# Designing a minibinder against a Sutterella thioredoxin family protein

Target sequence: MSDSRAILELTRRIASGSPVFLFFSGSWCGACRAMKPLFLSAAKNHSARAEFAVADIEEATYLAADCGVSSLPAIVFFKGGEDVDMLAGRFAAGELEAFITRMLA

Starting binder sequence: RKAKIAFLILDALKFLFKKAGPEKAFEFLKALGFKSLEEAKEFFKENLKDNEEARKEAEEALDKIGEELDEIKKKNQ

Predicted structure:
């Protein structure tokens, strides 16, 4: 999510209040590398109901800090232009699915 | 009160200015509905007033974008 078109679309989606799951990642983060495939797989299964995007935390420092992101990886759910809840750290696929289902209920 | 959206726009603006230059940064702001750099400054002043560091960074970035756009205009005359 580092080209200008993708950044603009993410900004518009969150600003419009659309439901968005944002996966915060970092280049030094081994857990992020391990968890990102689970996130992307879930994104395919749920893309009709929400936007799913990945952000490099070094390029989204103000947003991450304001959401209370203190460890990586972290998935923040946005709705109505506000952060609603977060799933942080390592997670099993079932935990991710439960988080997504609960946010979208 | 749109502090979350303001932080998102600021992060994106800084990234685009750094990677793609002042013209792309300004195009991004216009695509979001800002009619001018001054309108963007007022948005950041209103929505980041509880975070002085972020507000100052936004104003500095917008000032630099404006300065570089003016330089481009002068060279292209």
């Amino acid at each position: 999510m580092s080209d200008s078109r993708a950044i603009l679309e993410l900004t518009r989606r969150i600003a419009s209040g659309s439901p968005v799951f944002l996966f915060f990642s970092g280049s030094w983060c081994g857990a992020c590398r391990a968890m990102k495939p689970l996130f992307l797989s879930a994104a395919k299964n749920h893309s009709a109901r929400a936007e799913f995007a990945v952000a490099d935390i070094e390029e989204a420092t103000y947003l991450a800090a304001d959401c209370g992101v203190s460890s990586l990886p972290a998935i923040v759910f946005f709705k109505g232009g506000e952060d609603v809840d977060m799933l942080a750290g390592r997670f099993a696929a079932g935990e991710l699915e439960a988080f997504i289902t609960r946010m979208l209920a | 009160r749109k502090a979350k959206i303001a932080f998102l726009i600021l992060d994106a603006l800084k990234f685009l200015f750094k990677k793609a230059g002042p013209e792309k940064a300004f195009e991004f702001l216009k695509a979001l509905g800002f009619k001018s750099l001054e309108e963007a400054k007022e948005f950041f002043k209103e929505n980041l007033k509880d975070n002085e560091e972020a507000r100052k960074e936004a104003e500095e970035a917008l000032d630099k974008i404006g300065e570089e756009l003016d330089e481009i205009k002068k060279k292209n005359q």

The target is a thioredoxin family protein from Sutterella, or possibly one domain of it, and the binder is a helical miniprotein of 77 residues. The site is mostly helical, taking in one stretch from target S4 to A15 and another from target E59 to C67, with target D83 on a nearby strand. Every structure and outcome described here is computed, not measured.

Each variant is made from the best design so far, called the incumbent, and compared with it. Target residues are labelled as such, and all other residues and all mutations belong to the binder.

## 1. L16W

Q: What does L16W do in helix 1?

A: Predicted affinity falls sharply, and the starting design remains the incumbent. L16 rests against target S4, whereas the tryptophan variant cannot be placed reliably on the target. The bulky ring may not fit there.

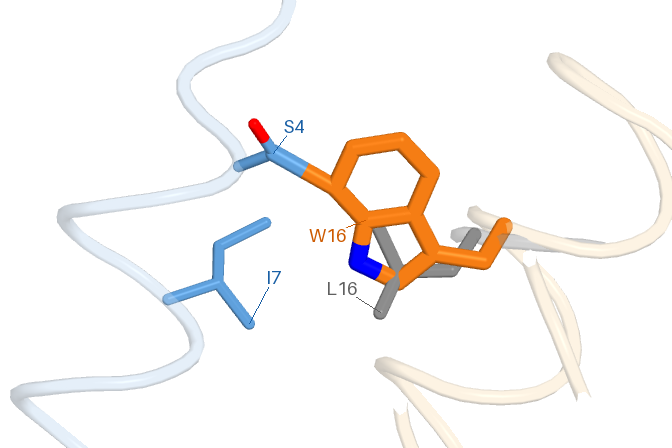
L16W is shown beside target S4 and I7, with the old side chain gray, the new one orange and target residues blue. Here and below, any dashes link polar atoms that lie close in one sampled model; some don't hold up in repeat predictions, and the text doesn't count them.

## 2. L8K and E57Y

Q: How do L8K in helix 1 and E57Y in helix 4 fare together?

A: The calculation strongly disfavors the pair, which is dropped. L8 nestles against target T11, I14 and L63, and E57 hydrogen bonds to target Y62. The variant has no dependable binding arrangement. Burying a charge or losing the hydrogen bond could each be responsible.

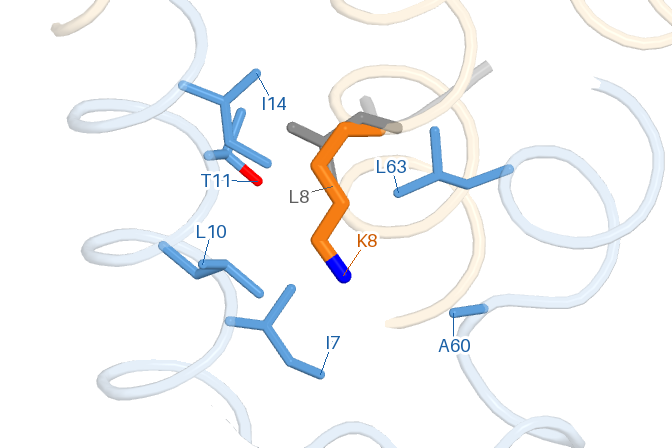
L8K is shown among target I7, L10, T11, I14, A60 and L63.

## 3. F28M and A31Y

Q: What follows from F28M and A31Y, both in helix 2?

A: They are predicted to destabilize the complex greatly, so the incumbent stands. F28 covers target I7 and L8, while A31 touches target L8 and makes a backbone hydrogen bond to target R12. No convincing complex emerges after the change, perhaps because one ring is removed or the other crowds the interface.

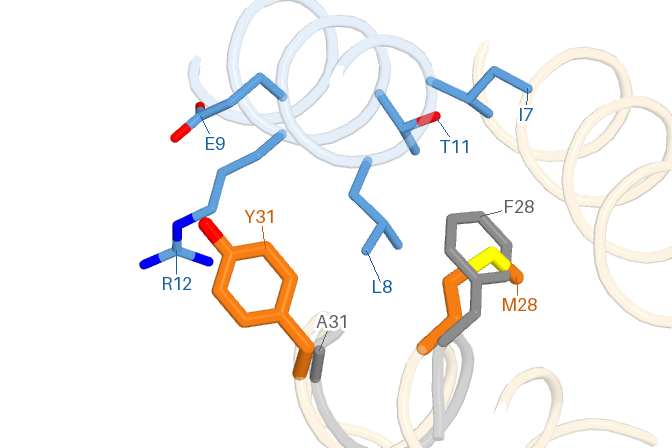
F28M and A31Y appear with target I7, L8, E9, T11 and R12.

## 4. K24E

Q: What happens when K24E reverses a charge in helix 2?

A: Predicted affinity rises, and this variant becomes the incumbent. K24 has no lasting contact with the target, but E24 touches target S4 and hydrogen bonds to it. A carboxylate is a good hydrogen bond acceptor, so this added link plausibly explains the gain.

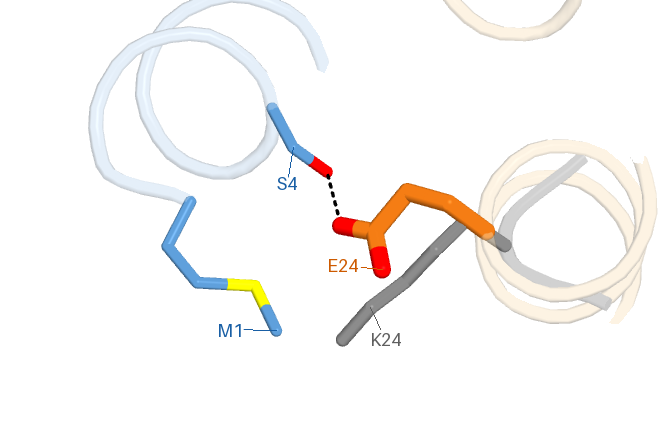
K24E is shown with target M1 and S4.

## 5. K14L and F44L

Q: What comes of K14L in helix 1 with F44L in helix 3?

A: The pair is favored by the calculation, and both mutations are carried forward. Position 14 only grazes target Y62 before and after, and position 44 makes no consistent target contact. Elsewhere, F28 gains a contact with target T11. The effect may be indirect, and neither mutation can be credited alone.

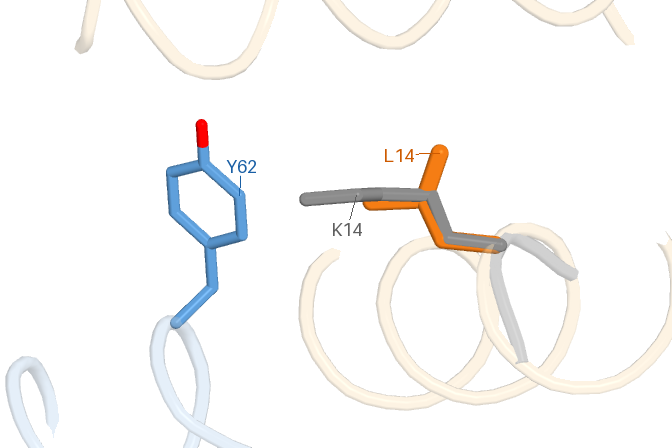
K14L is shown beside target Y62.

## 6. A31E

Q: How does A31E in helix 2 affect the design?

A: Predicted affinity is about unchanged, and A31 stays. Glutamate preserves the contact with target L8 and the backbone hydrogen bond to target R12, and adds a salt bridge to that arginine. F28, however, loses touch with target T11. The changes may cancel, or the bridge may barely repay the cost of shedding water.

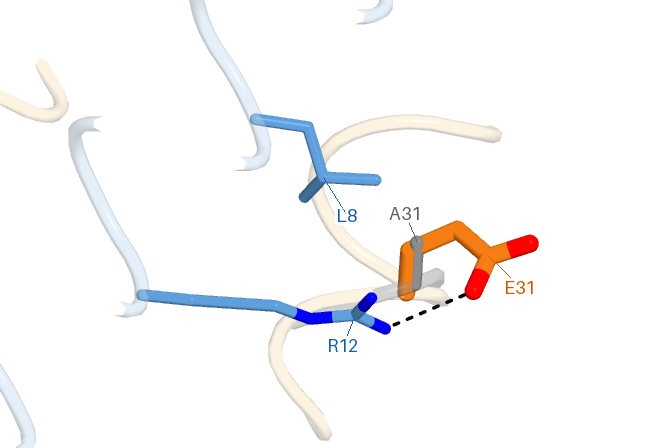
A31E appears with target L8 and R12.

## 7. L10K

Q: What is the effect of L10K in helix 1?

A: The mutation is predicted to destabilize the complex severely and is discarded. L10 lies against target Y62, while the lysine variant has no trustworthy placement. This side of the tyrosine ring probably prefers a nonpolar neighbor.

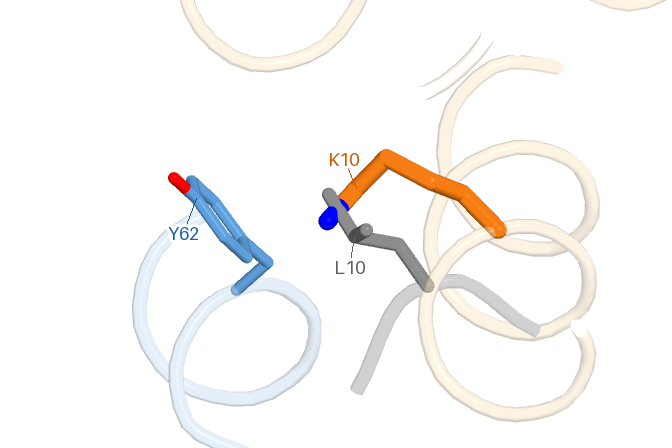
L10K is shown next to target Y62.

## 8. L16H

Q: How does L16H fare in helix 1?

A: Predicted affinity falls, so leucine is retained. In the incumbent, L16 touches target S4 and I7, but histidine reaches only the serine. Packing also shifts at L8 and D11 and diminishes at E24 and F28. Together with L16W, this suggests that an aliphatic side chain fits here better than a rigid ring.

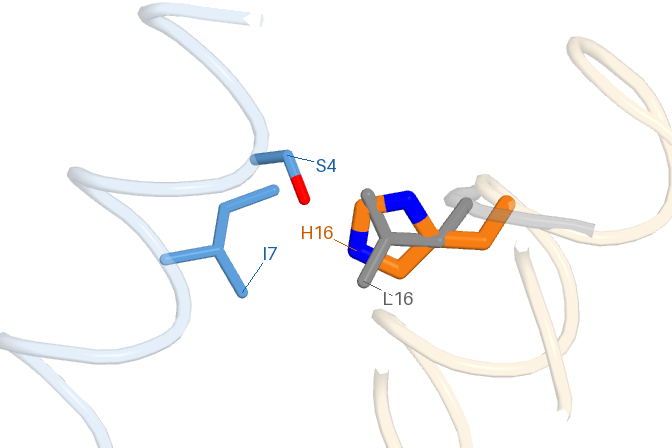
L16H appears with target S4 and I7.

## 9. A54T

Q: What does A54T do in helix 4?

A: It is strongly disfavored by the calculation, and the incumbent holds. Both alanine and threonine touch target Y62, and L8 gains a contact with target L10, so the contacts do not explain the loss. One possibility is that threonine, which branches close to the backbone, sits poorly in this helix.

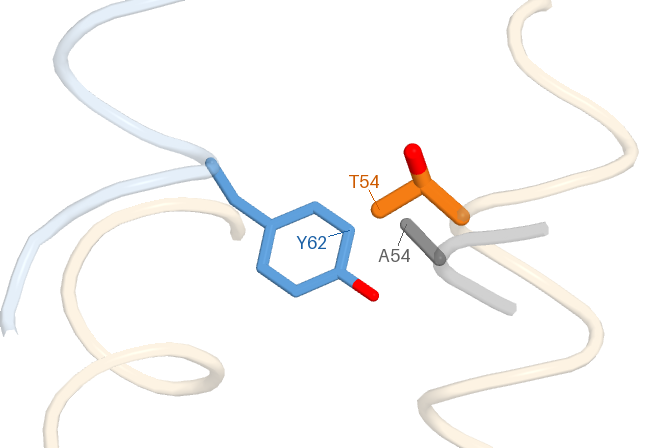
A54T is shown beside target Y62.

## 10. L8A

Q: What happens with L8A in helix 1?

A: Predicted affinity falls steeply, and L8 is kept. Leucine contacts target T11, I14 and L63, whereas alanine merely brushes target L63. L16 also loses contact with target I7. The shorter side chain probably leaves a largely hydrophobic hollow unfilled.

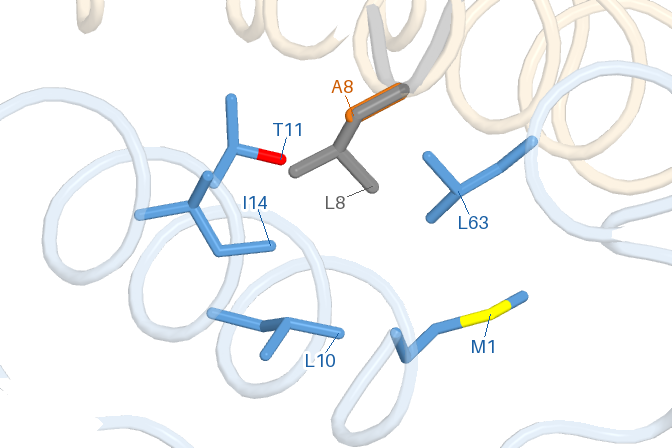
L8A is shown with target M1, L10, T11, I14 and L63.

## 11. L32M and E57L

Q: How does L32M in helix 2 combine with E57L in helix 4?

A: Together they are predicted to destabilize the complex greatly, and neither is adopted. Like L32, methionine contacts target L8 and T11. L57 still touches target Y62 but cannot make the glutamate's hydrogen bond. That loss is a plausible cause, though the more flexible methionine may contribute.

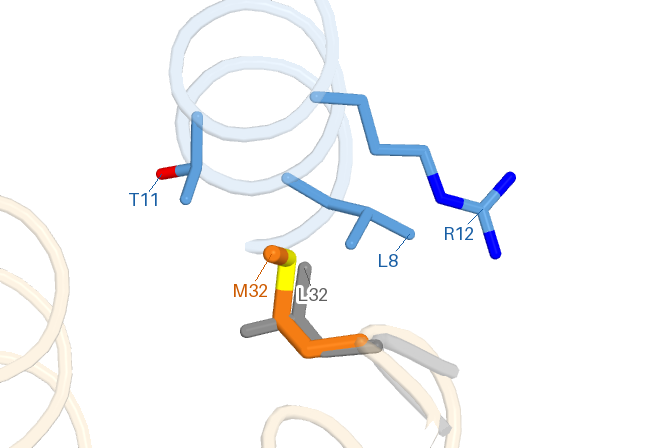
L32M appears with target L8, T11 and R12.

## 12. I9M

Q: What follows from I9M in helix 1?

A: The calculation is essentially indifferent, so I9 remains. Either side chain only skims target T11, which may be why the swap matters little. Elsewhere, L8 picks up target L10 while F28 lets go of target T11.

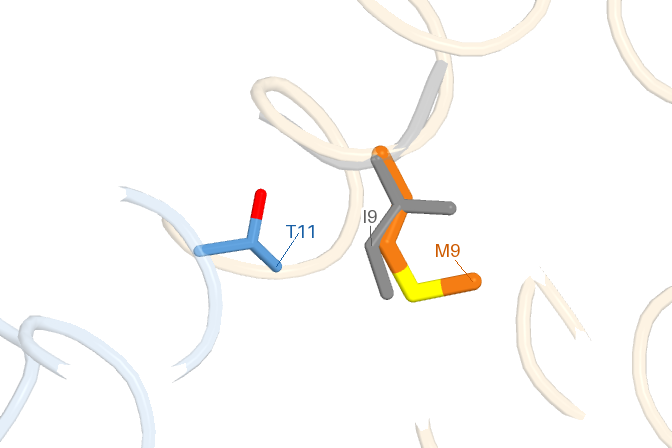
I9M is shown near target T11.

## 13. F15V

Q: What does F15V do in helix 1?

A: It is predicted to stabilize the complex, giving a new incumbent. F15 contacts target I7 and E59, and valine keeps only the glutamate. Meanwhile K19, a helical turn away, forms a salt bridge with target E59. The smaller side chain may give these charges room to meet.

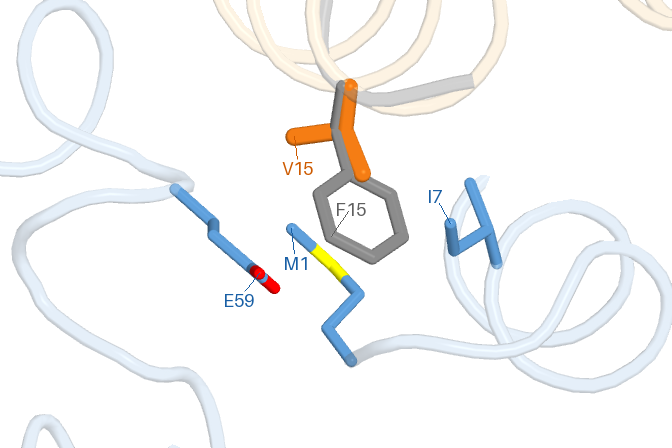
F15V is shown with target M1, I7 and E59.

## 14. F7R and A54H

Q: What comes of F7R in helix 1 with A54H in helix 4?

A: The calculation disfavors the pair, and both are set aside. F7 contacts target Y62, L63 and D66. Arginine gives up target L63 but forms a salt bridge with target D66, while H54 touches target Y62 as alanine does. E57 loses its hydrogen bond to target Y62, and D50 now lies near the like charge of target D66. These costs may outweigh the new bridge.

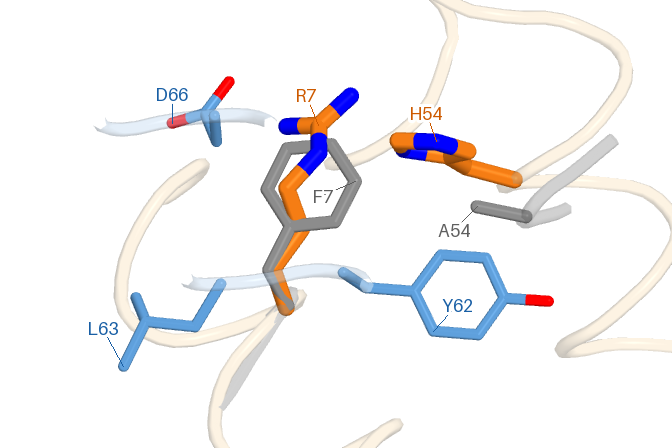
F7R and A54H appear with target Y62, L63 and D66.

## 15. I5V and F7L

Q: How do I5V and F7L, both in helix 1, affect the design?

A: Predicted affinity rises, and both mutations enter the incumbent. By this stage I5 touches only target A15, whereas valine reaches target I14 too. L7 retains the phenylalanine's contacts with target Y62, L63 and D66. E24 loses its packing against target S4 but keeps the hydrogen bond. Smaller nonpolar residues may let helix 1 settle better, though their separate contributions are unknown.

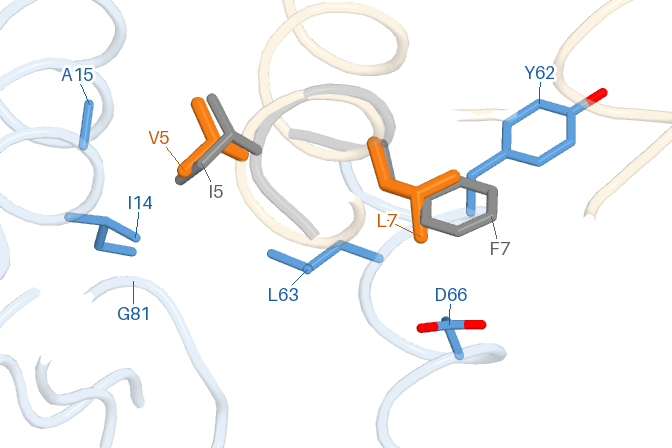
I5V and F7L are shown with target I14, A15, Y62, L63 and D66.

## 16. E24D and K64Y

Q: What happens with E24D in helix 2 and K64Y in helix 4?

A: Predicted affinity holds about level, and the incumbent is unchanged. The shorter aspartate loses the hydrogen bond to target S4, and neither residue at position 64 engages the target consistently. K4 gains a contact with target F78, while E57 loses its hydrogen bond to target Y62. The contacts do not explain why these losses cost so little, but neither bond appears indispensable.

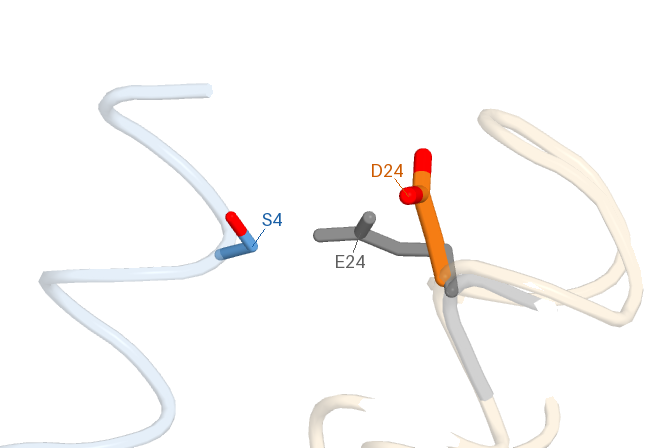
E24D is shown with target S4.

## 17. K4R

Q: What is the effect of K4R in helix 1?

A: The calculation strongly disfavors it, so lysine stays. Both residues form salt bridges with target D66 and D83. Lysine also lies along target L63 and C67, contacts that arginine trades for target E82. Charge alone thus seems insufficient, and the fit of lysine's slender chain probably matters.

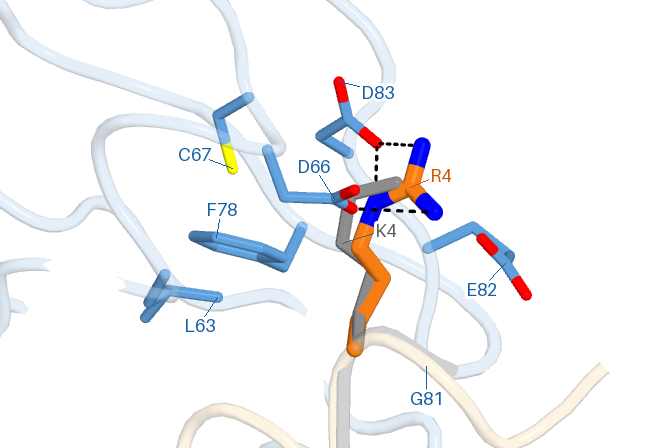
K4R appears with target L63, D66, C67, E82 and D83.

## The best design

The best design is variant 15, which carries I5V, F7L, K14L, F15V, K24E and F44L. The calculation favors it by a wide margin over the start and models its interface with confidence.

Final binder sequence: RKAKVALLILDALLVLFKKAGPEEAFEFLKALGFKSLEEAKEFLKENLKDNEEARKEAEEALDKIGEELDEIKKKNQ

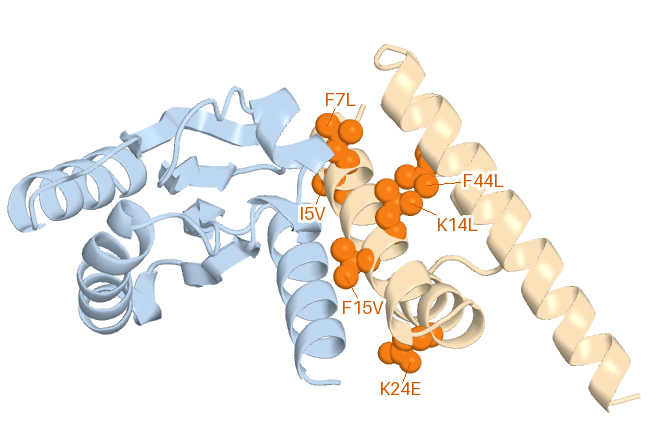
The whole final complex is shown with the target pale blue, the binder pale orange and the side chains that differ from the start as orange spheres.

## What this target wants from a binder

The predictions favor a nonpolar face on helix 1. Leucine at position 8 fills the patch formed by target L10, T11, I14 and L63, and leucine is also preferred at position 10, against target Y62, and at position 16, against target S4. Modest aliphatic side chains suit the neighboring sites, with valine at 15 and, tested only together, valine at 5 and leucine at 7. From helix 2, F28, A31 and L32 together cover target I7, L8 and T11, while A54 and E57 in helix 4 help surround target Y62.

Among polar contacts, the favored design has K4 bridging target D66 and D83, K19 pairing with target E59, and E24 hydrogen bonding to target S4. D11 hydrogen bonds to the backbone of target T61, Y62 and L63, although no variant tests its importance.

The predictions argue against alanine at 8, lysine at 10, tryptophan or histidine at 16, threonine at 54 and arginine at 4. They do not reward every added salt bridge, and seem to favor charge pairs when the surrounding side chains also fit well.